A glutamine on a loop, with prolines and valines nearby, marks this site on the head-to-tail stopper protein from Streptomycetaceae. The binder is a nanobody, numbered sequentially rather than by an antibody scheme. Every structure and binding effect here is computed, not measured.

Target: MSLLDGGPDTVTVYPAGPVQPDGTRGPEGPPVTVRCRVQPSSSEEAGQLGYVDVTLYRVIARQLPAGPWSRAVWRGRDWTVVGEPKRHGGSARTRHDTAMIRRR

Starting nanobody: EVQLVESGGGLVQAGGSLRLFCAASGFTISDYNMAWLRQAPGKRREWVAMILSGGLIGYADSVKDRFTISRDNAKNTVSLQMNSLKPEDTAIYFCAALSDRYSANIDDVDHWGQGTQVTVSS

In silico complex, binder last:
Amino acid sequence: MSLLDGGPDTVTVYPAGPVQPDGTRGPEGPPVTVRCRVQPSSSEEAGQLGYVDVTLYRVIARQLPAGPWSRAVWRGRDWTVVGEPKRHGGSARTRHDTAMIRRR
Amino acid sequence: EVQLVESGGGLVQAGGSLRLFCAASGFTISDYNMAWLRQAPGKRREWVAMILSGGLIGYADSVKDRFTISRDNAKNTVSLQMNSLKPEDTAIYFCAALSDRYSANIDDVDHWGQGTQVTVSS
């Protein structure tokens, strides 16, 4: 089993809804529970995203149905996806998605 | 010509079960996120369940543990098993296909079915 196929963490992601004319998001998709790995990010990563003094975590999973501002639940708490998730191509064994999340 | 055709709807008493089917033609569902949505009279269309191309499954909170989505890529079909039905489950149920493997945006749906009526009487 690839490390990408199983992880020690579980995140529930609510896929982002459509951007509405007033700039808000419409109804989210059905929540999807994802096996993943969640790691703290560096202060430098947080600073580059404009989140000084905010702890960001990186979520690593095979498929992460998330975009900017998607809601996530991890460790019983609410999180928000920060920035555009990265889609890492490659072979079937190495393909994965990463996203940064912050506390709501 | 691309089509999604739903079937299996009908009238059922509360507490009963129905199984909906969605048959795809003109395209192969294996690379698509497939979903069921529903629309009750006077309400907007809402997500019910989604099965991602990678196999992950999501359910709306209102149907979790009562409904089960599954896909059969070999038969090019998706199904929705609906148990413990309630009058509030009454709606037209639509099958949807999304080629963007990351989206659950209604505006990104590539293909819609015509819908099948489910009516749950008390």

Initially, the binder's CDR2 meets that glutamine, target Gln63, along with Pro30, Val32, Val34 and Pro65. CDR3 reaches target Pro15, Pro18, Gln63, Arg87 and Asp97, while framework Trp47 rests on target Gly29 and Pro30. Each variant carries replacements in the template, the best nanobody so far.

## Two threonines

What does p.Leu52Thr/p.Gly58Thr do in CDR2?

Prediction: It greatly weakens modelled binding. In the template, Leu52 lies against target Gln63 and Pro65, while Gly58 grazes target Pro30, Pro31 and Val32. The variant cannot be placed reliably, so its contacts are unknown.

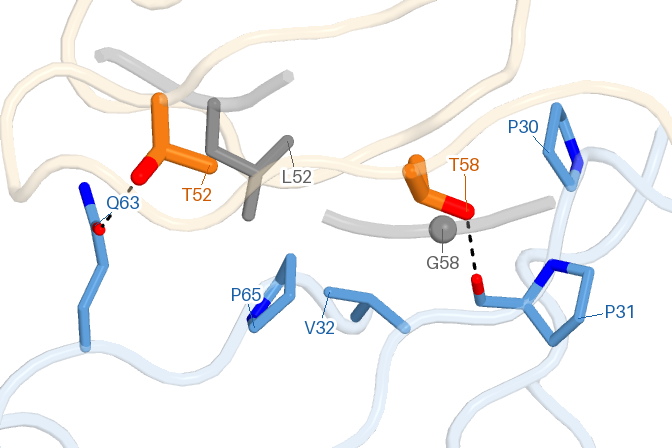
Replacements p.Leu52Thr/p.Gly58Thr near target Pro30, Val32, Gln63 and Pro65, with old side chains gray, new ones orange and target residues blue. Only one of the repeated predictions is pictured each time, with dashes for its possible hydrogen bonds; the text follows the consensus of the predictions, so the two can differ.

## Tyrosine at 58

How does p.Gly58Tyr fare?

Prediction: It is expected to be severely damaging. A bulky ring appears where there was no side chain, and no dependable binding arrangement emerges.

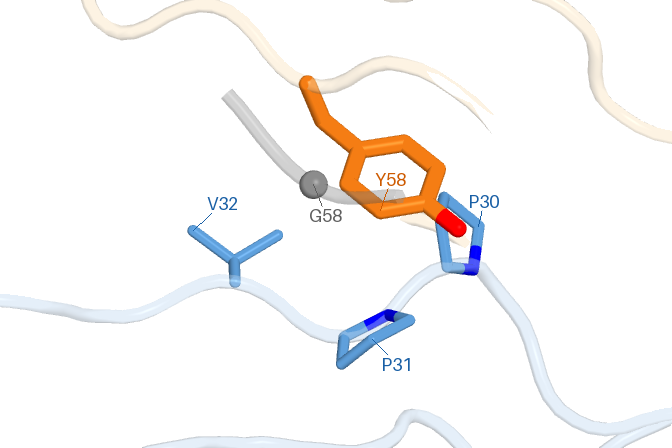
Replacement p.Gly58Tyr beside target Pro30, Pro31 and Val32.

## Leucine at 58

What about p.Gly58Leu?

Prediction: Computed binding weakens sharply. Leucine's hydrophobicity would ordinarily suit proline and valine, yet the docking is uncertain, suggesting a problem of space.

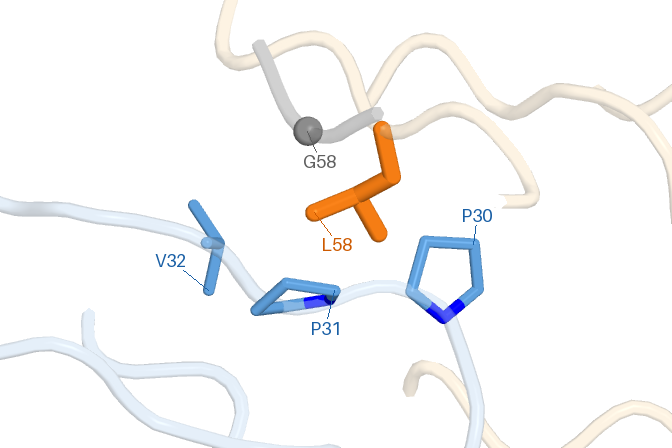
Replacement p.Gly58Leu beside target Pro30, Pro31 and Val32.

## Threonine at 58

What happens with p.Gly58Thr alone?

Prediction: This is predicted to be very damaging. Even with binder Leu52 intact, this modest, branched side chain leaves no convincing complex. Glycine probably lets the backbone approach the target closely.

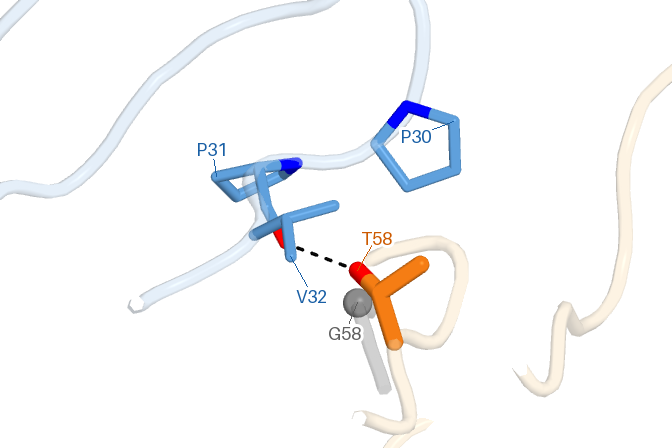
Replacement p.Gly58Thr beside target Pro30, Pro31 and Val32.

## Aspartate and glutamine

How does the polar pair p.Leu52Asp/p.Gly58Gln behave?

Prediction: It is expected to weaken binding greatly. No trustworthy contacts can be assigned. Losing the glycine may be explanation enough, so little is learned about binder Asp52.

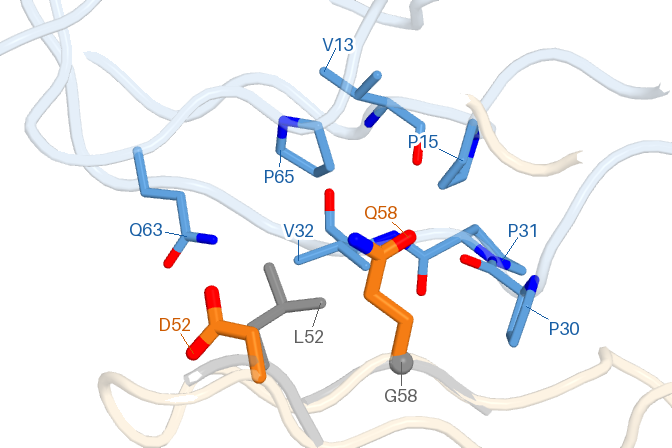
Variant p.Leu52Asp/p.Gly58Gln overlaid on the template's pose, near target Pro30, Val32, Gln63 and Pro65.

## Lysine at 101

What does p.Arg101Lys do in CDR3?

Prediction: It is tolerated, with predicted binding about level, and the template stays. Arg101 contacts target Gln63, including through a backbone hydrogen bond, and forms a salt bridge with target Asp97. Lysine keeps the charge but finds no lasting partner. Binder Tyr102 gains contact with target Ala66, perhaps compensating.

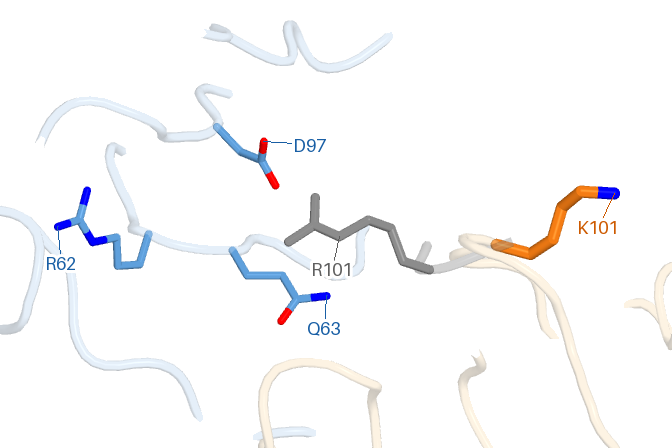
Replacement p.Arg101Lys near target Arg62, Gln63 and Asp97.

## Two acids

What follows from p.Ser53Asp/p.Tyr102Glu, spanning CDR2 and CDR3?

Prediction: Modelled binding weakens. Asp53 hydrogen-bonds to target Gln63, which serine only brushes, but binder Gly54 loses its backbone bond there. Glu102 keeps tyrosine's contact with target Arg87 and adds a salt bridge, yet sits near the negative target Glu84. Repulsion and the lost bond may outweigh the gains.

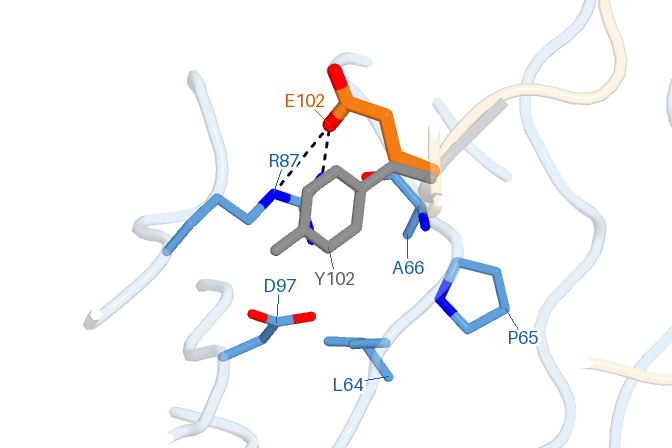
Replacement p.Tyr102Glu near target Pro65, Arg87 and Asp97.

## Two rings

How does CDR2 respond to p.Leu52His/p.Ile57Phe?

Prediction: The pair is predicted to be tolerated, without enough difference to be kept. His52 retains target Pro65 but not Gln63, and Phe57, like isoleucine, hardly engages. Binder Leu56 gains target Gln63 and Pro65, and binder Tyr102 gains target Leu64, possibly offsetting the loss of binder Gly54's hydrogen bond.

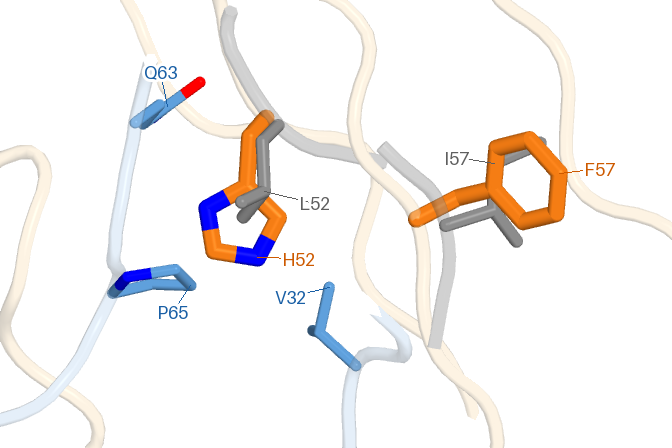
Replacements p.Leu52His/p.Ile57Phe near target Val32, Gln63 and Pro65.

## Glutamate and alanine

What is the effect of p.Met50Glu/p.Gly58Ala in CDR2?

Prediction: A steep loss of binding is expected. Met50 covers target Pro30 in the template, whereas the variant has no reliable placement. Charge against the proline, an added methyl at binder position 58, or both could be responsible.

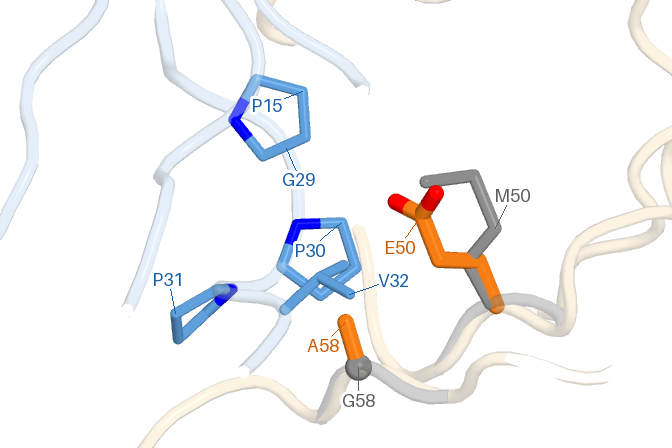
Variant p.Met50Glu/p.Gly58Ala overlaid on the template's pose, near target Pro15, Pro30 and Val32.

## Branched side chains

What comes of p.Leu56Ile/p.Ala104Val, in CDR2 and CDR3?

Prediction: It is predicted to weaken binding. Ile56 still meets target Val32 and Val34, and Val104 still meets target Pro15, so the contacts do not explain the decline.

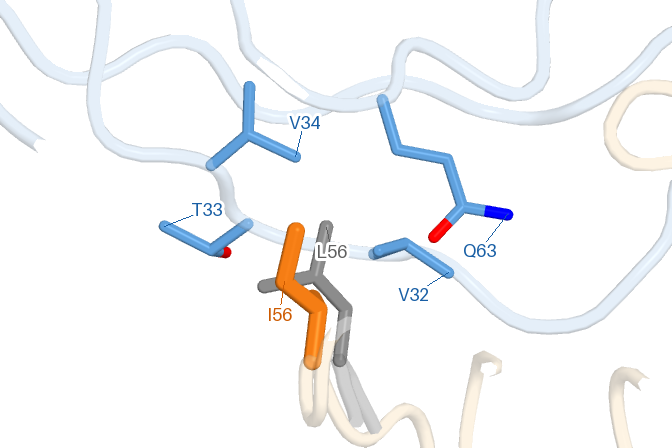
Replacement p.Leu56Ile near target Val32, Thr33, Val34 and Gln63.

## Tyrosine and histidine

How does p.Gly58Tyr/p.Tyr102His compare?

Prediction: Computed binding is far weaker. The complex is again uncertain, as with p.Gly58Tyr alone, so histidine's suitability near target Arg87 cannot be judged.

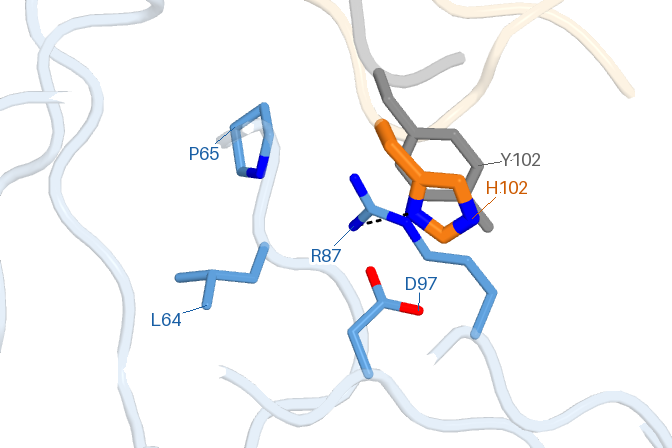
Replacement p.Tyr102His near target Leu64, Pro65, Arg87 and Asp97.

## Serine at 52

What about p.Leu52Ser?

Prediction: It is predicted to strengthen binding and becomes the template. Serine trades leucine's packing against target Gln63 and Pro65 for a hydrogen bond to Gln63. Binder Ser53 now also bonds to that glutamine, and binder Leu56 takes over leucine's former contacts. A small hydroxyl side chain seems to suit the glutamine's amide while leaving its neighbours room.

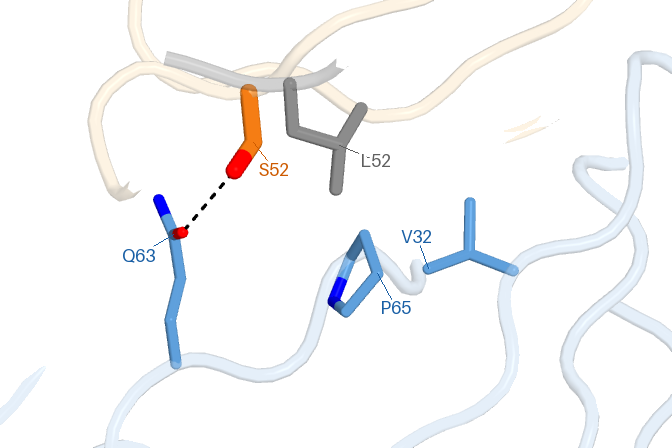
Replacement p.Leu52Ser near target Val32, Gln63 and Pro65.

## Threonine at 102

What does p.Tyr102Thr change?

Prediction: It is expected to be roughly neutral and is not kept. In this template, Tyr102 hydrogen-bonds to target Gln63 and lies against it, Pro65, Ala66 and Arg87. Threonine instead makes a backbone hydrogen bond with Arg87, and the nanobody shifts. Binder Ala104 loses target Pro15, Ala16 and Glu28, perhaps balanced by gains such as binder Asn33 bonding to target Gln63.

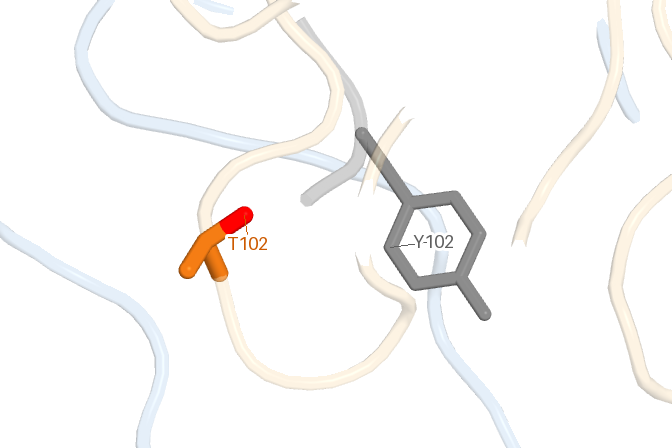
Replacement p.Tyr102Thr, with the template overlaid on the new pose.

## Leucine and aspartate

How does CDR3 respond to p.Tyr102Leu/p.Asn105Asp?

Prediction: The pair is predicted to be advantageous, and both join the template. Leu102 exchanges most of tyrosine's partners for a nonpolar patch of target Pro15, Val32 and Pro65, with a main-chain hydrogen bond to Pro65. Asp105 rests on target Pro18, as asparagine does. Binder Met50 takes over target Pro15 from binder Ala104. Leucine's hydrophobic fit is a plausible cause, but neither replacement is tested alone.

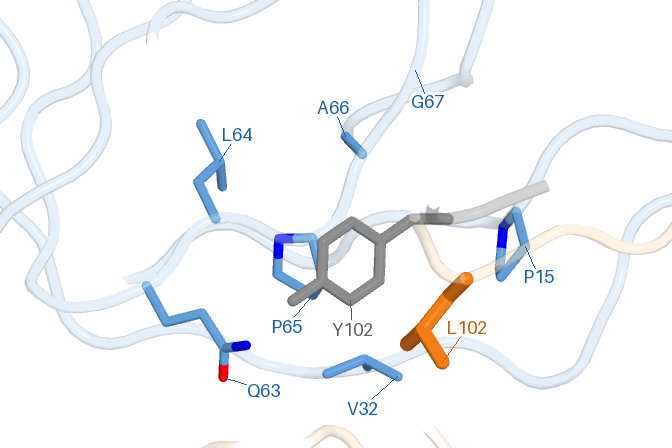
Replacement p.Tyr102Leu near target Pro15, Val32, Gln63 and Pro65.

## Arginine and tyrosine

What follows from p.Ser53Arg/p.Arg101Tyr?

Prediction: Modelled binding weakens greatly. Arg53 only skims target Gln63, losing serine's hydrogen bond. Template Arg101 now lies on target Ala66 and Gly67 and forms a salt bridge with Glu84. Tyrosine keeps the packing and adds target Pro68, but forfeits the bridge.

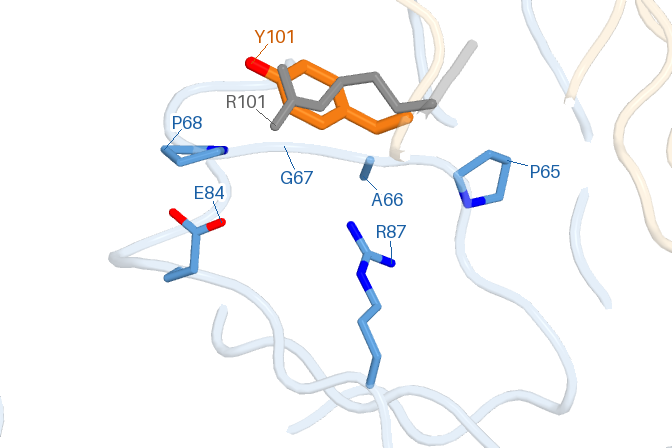
Replacement p.Arg101Tyr near target Ala66, Gly67, Pro68 and Glu84.

## Tyrosine at 101

What does p.Arg101Tyr do alone?

Prediction: It is expected to be highly damaging. The bridge to target Glu84 disappears, and the nanobody moves, setting tyrosine against target Leu64, Pro65, Ala66 and Arg87. Binder Leu102 loses target Val32 and its bond to Pro65. New contacts from framework Arg44 apparently fail to compensate.

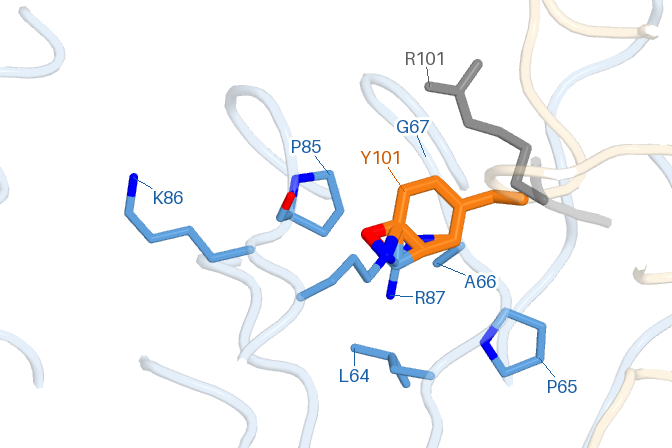
Replacement p.Arg101Tyr near target Leu64, Pro65, Ala66 and Arg87.

## Arginine at 53

And p.Ser53Arg alone?

Prediction: It too is predicted to weaken binding sharply. Serine's bond to target Gln63 gives way to a positive charge near target Arg95. The nanobody shifts, and its Met50 leaves target Pro15 and Pro30. Bulk and repulsion may both contribute.

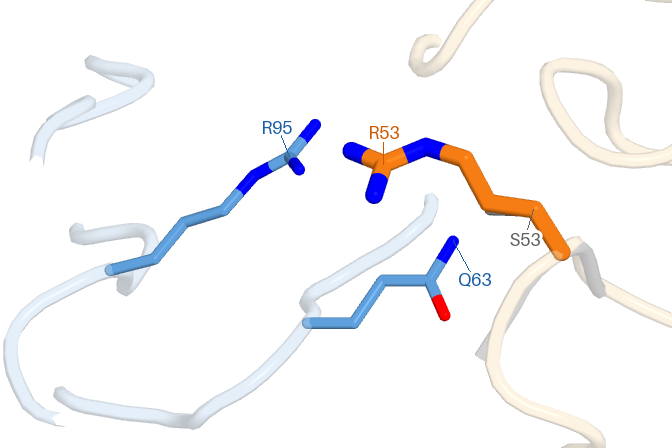
Replacement p.Ser53Arg near target Gln63 and Arg95.

## Lysine and tyrosine

What comes of p.Asp100Lys/p.Arg101Tyr in CDR3?

Prediction: Computed binding strengthens, and the pair is kept. Where aspartate scarcely reaches target Arg87, Lys100 makes a backbone hydrogen bond to it. Tyr101 lacks arginine's salt bridge but spreads over target Ala66, Gly67, Pro68 and Glu84. Because tyrosine alone is damaging on the same template, its value depends on the neighbouring replacement. Lysine may restore positive charge to the loop, though it is never tried alone.

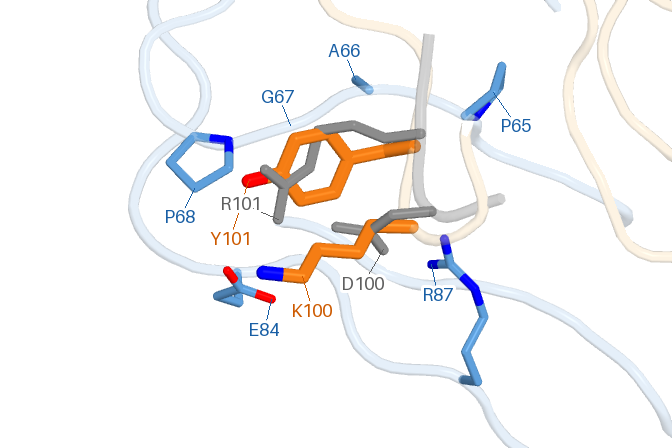
Replacements p.Asp100Lys/p.Arg101Tyr near target Ala66, Pro68, Glu84 and Arg87.

## The resulting nanobody

The best design carries p.Leu52Ser/p.Asp100Lys/p.Arg101Tyr/p.Tyr102Leu/p.Asn105Asp and is predicted to bind far better than the starting one.

Final sequence: EVQLVESGGGLVQAGGSLRLFCAASGFTISDYNMAWLRQAPGKRREWVAMISSGGLIGYADSVKDRFTISRDNAKNTVSLQMNSLKPEDTAIYFCAALSKYLSADIDDVDHWGQGTQVTVSS

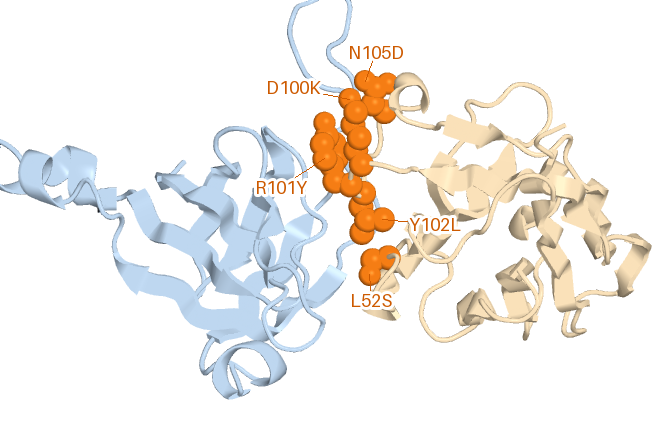
The whole final complex, target pale blue and binder pale orange, with side chains that differ from the start as orange spheres.

## What does this target want?

In CDR2, the predictions favor small hydrogen-bonding residues around target Gln63: binder Ser52, Ser53 and the backbone of Gly54. They favor hydrophobic side chains over the prolines and valine, with binder Trp47 and Met50 on target Pro30, binder Leu56 on target Val32 and Pro65, and binder Leu102 on those two and Pro15. In CDR3, they favor Lys100 and Tyr101 together, while binder Ala104 bonds to the backbone of target Ala16 and binder Asp105 rests on target Pro18.

They argue against replacing binder Gly58, placing arginine at 53, or introducing Tyr101 while Asp100 remains. The acidic pair at 53 and 102 and the branched pair at 56 and 104 are also disfavored, so neither a new salt bridge nor preserved contacts assures better predicted binding.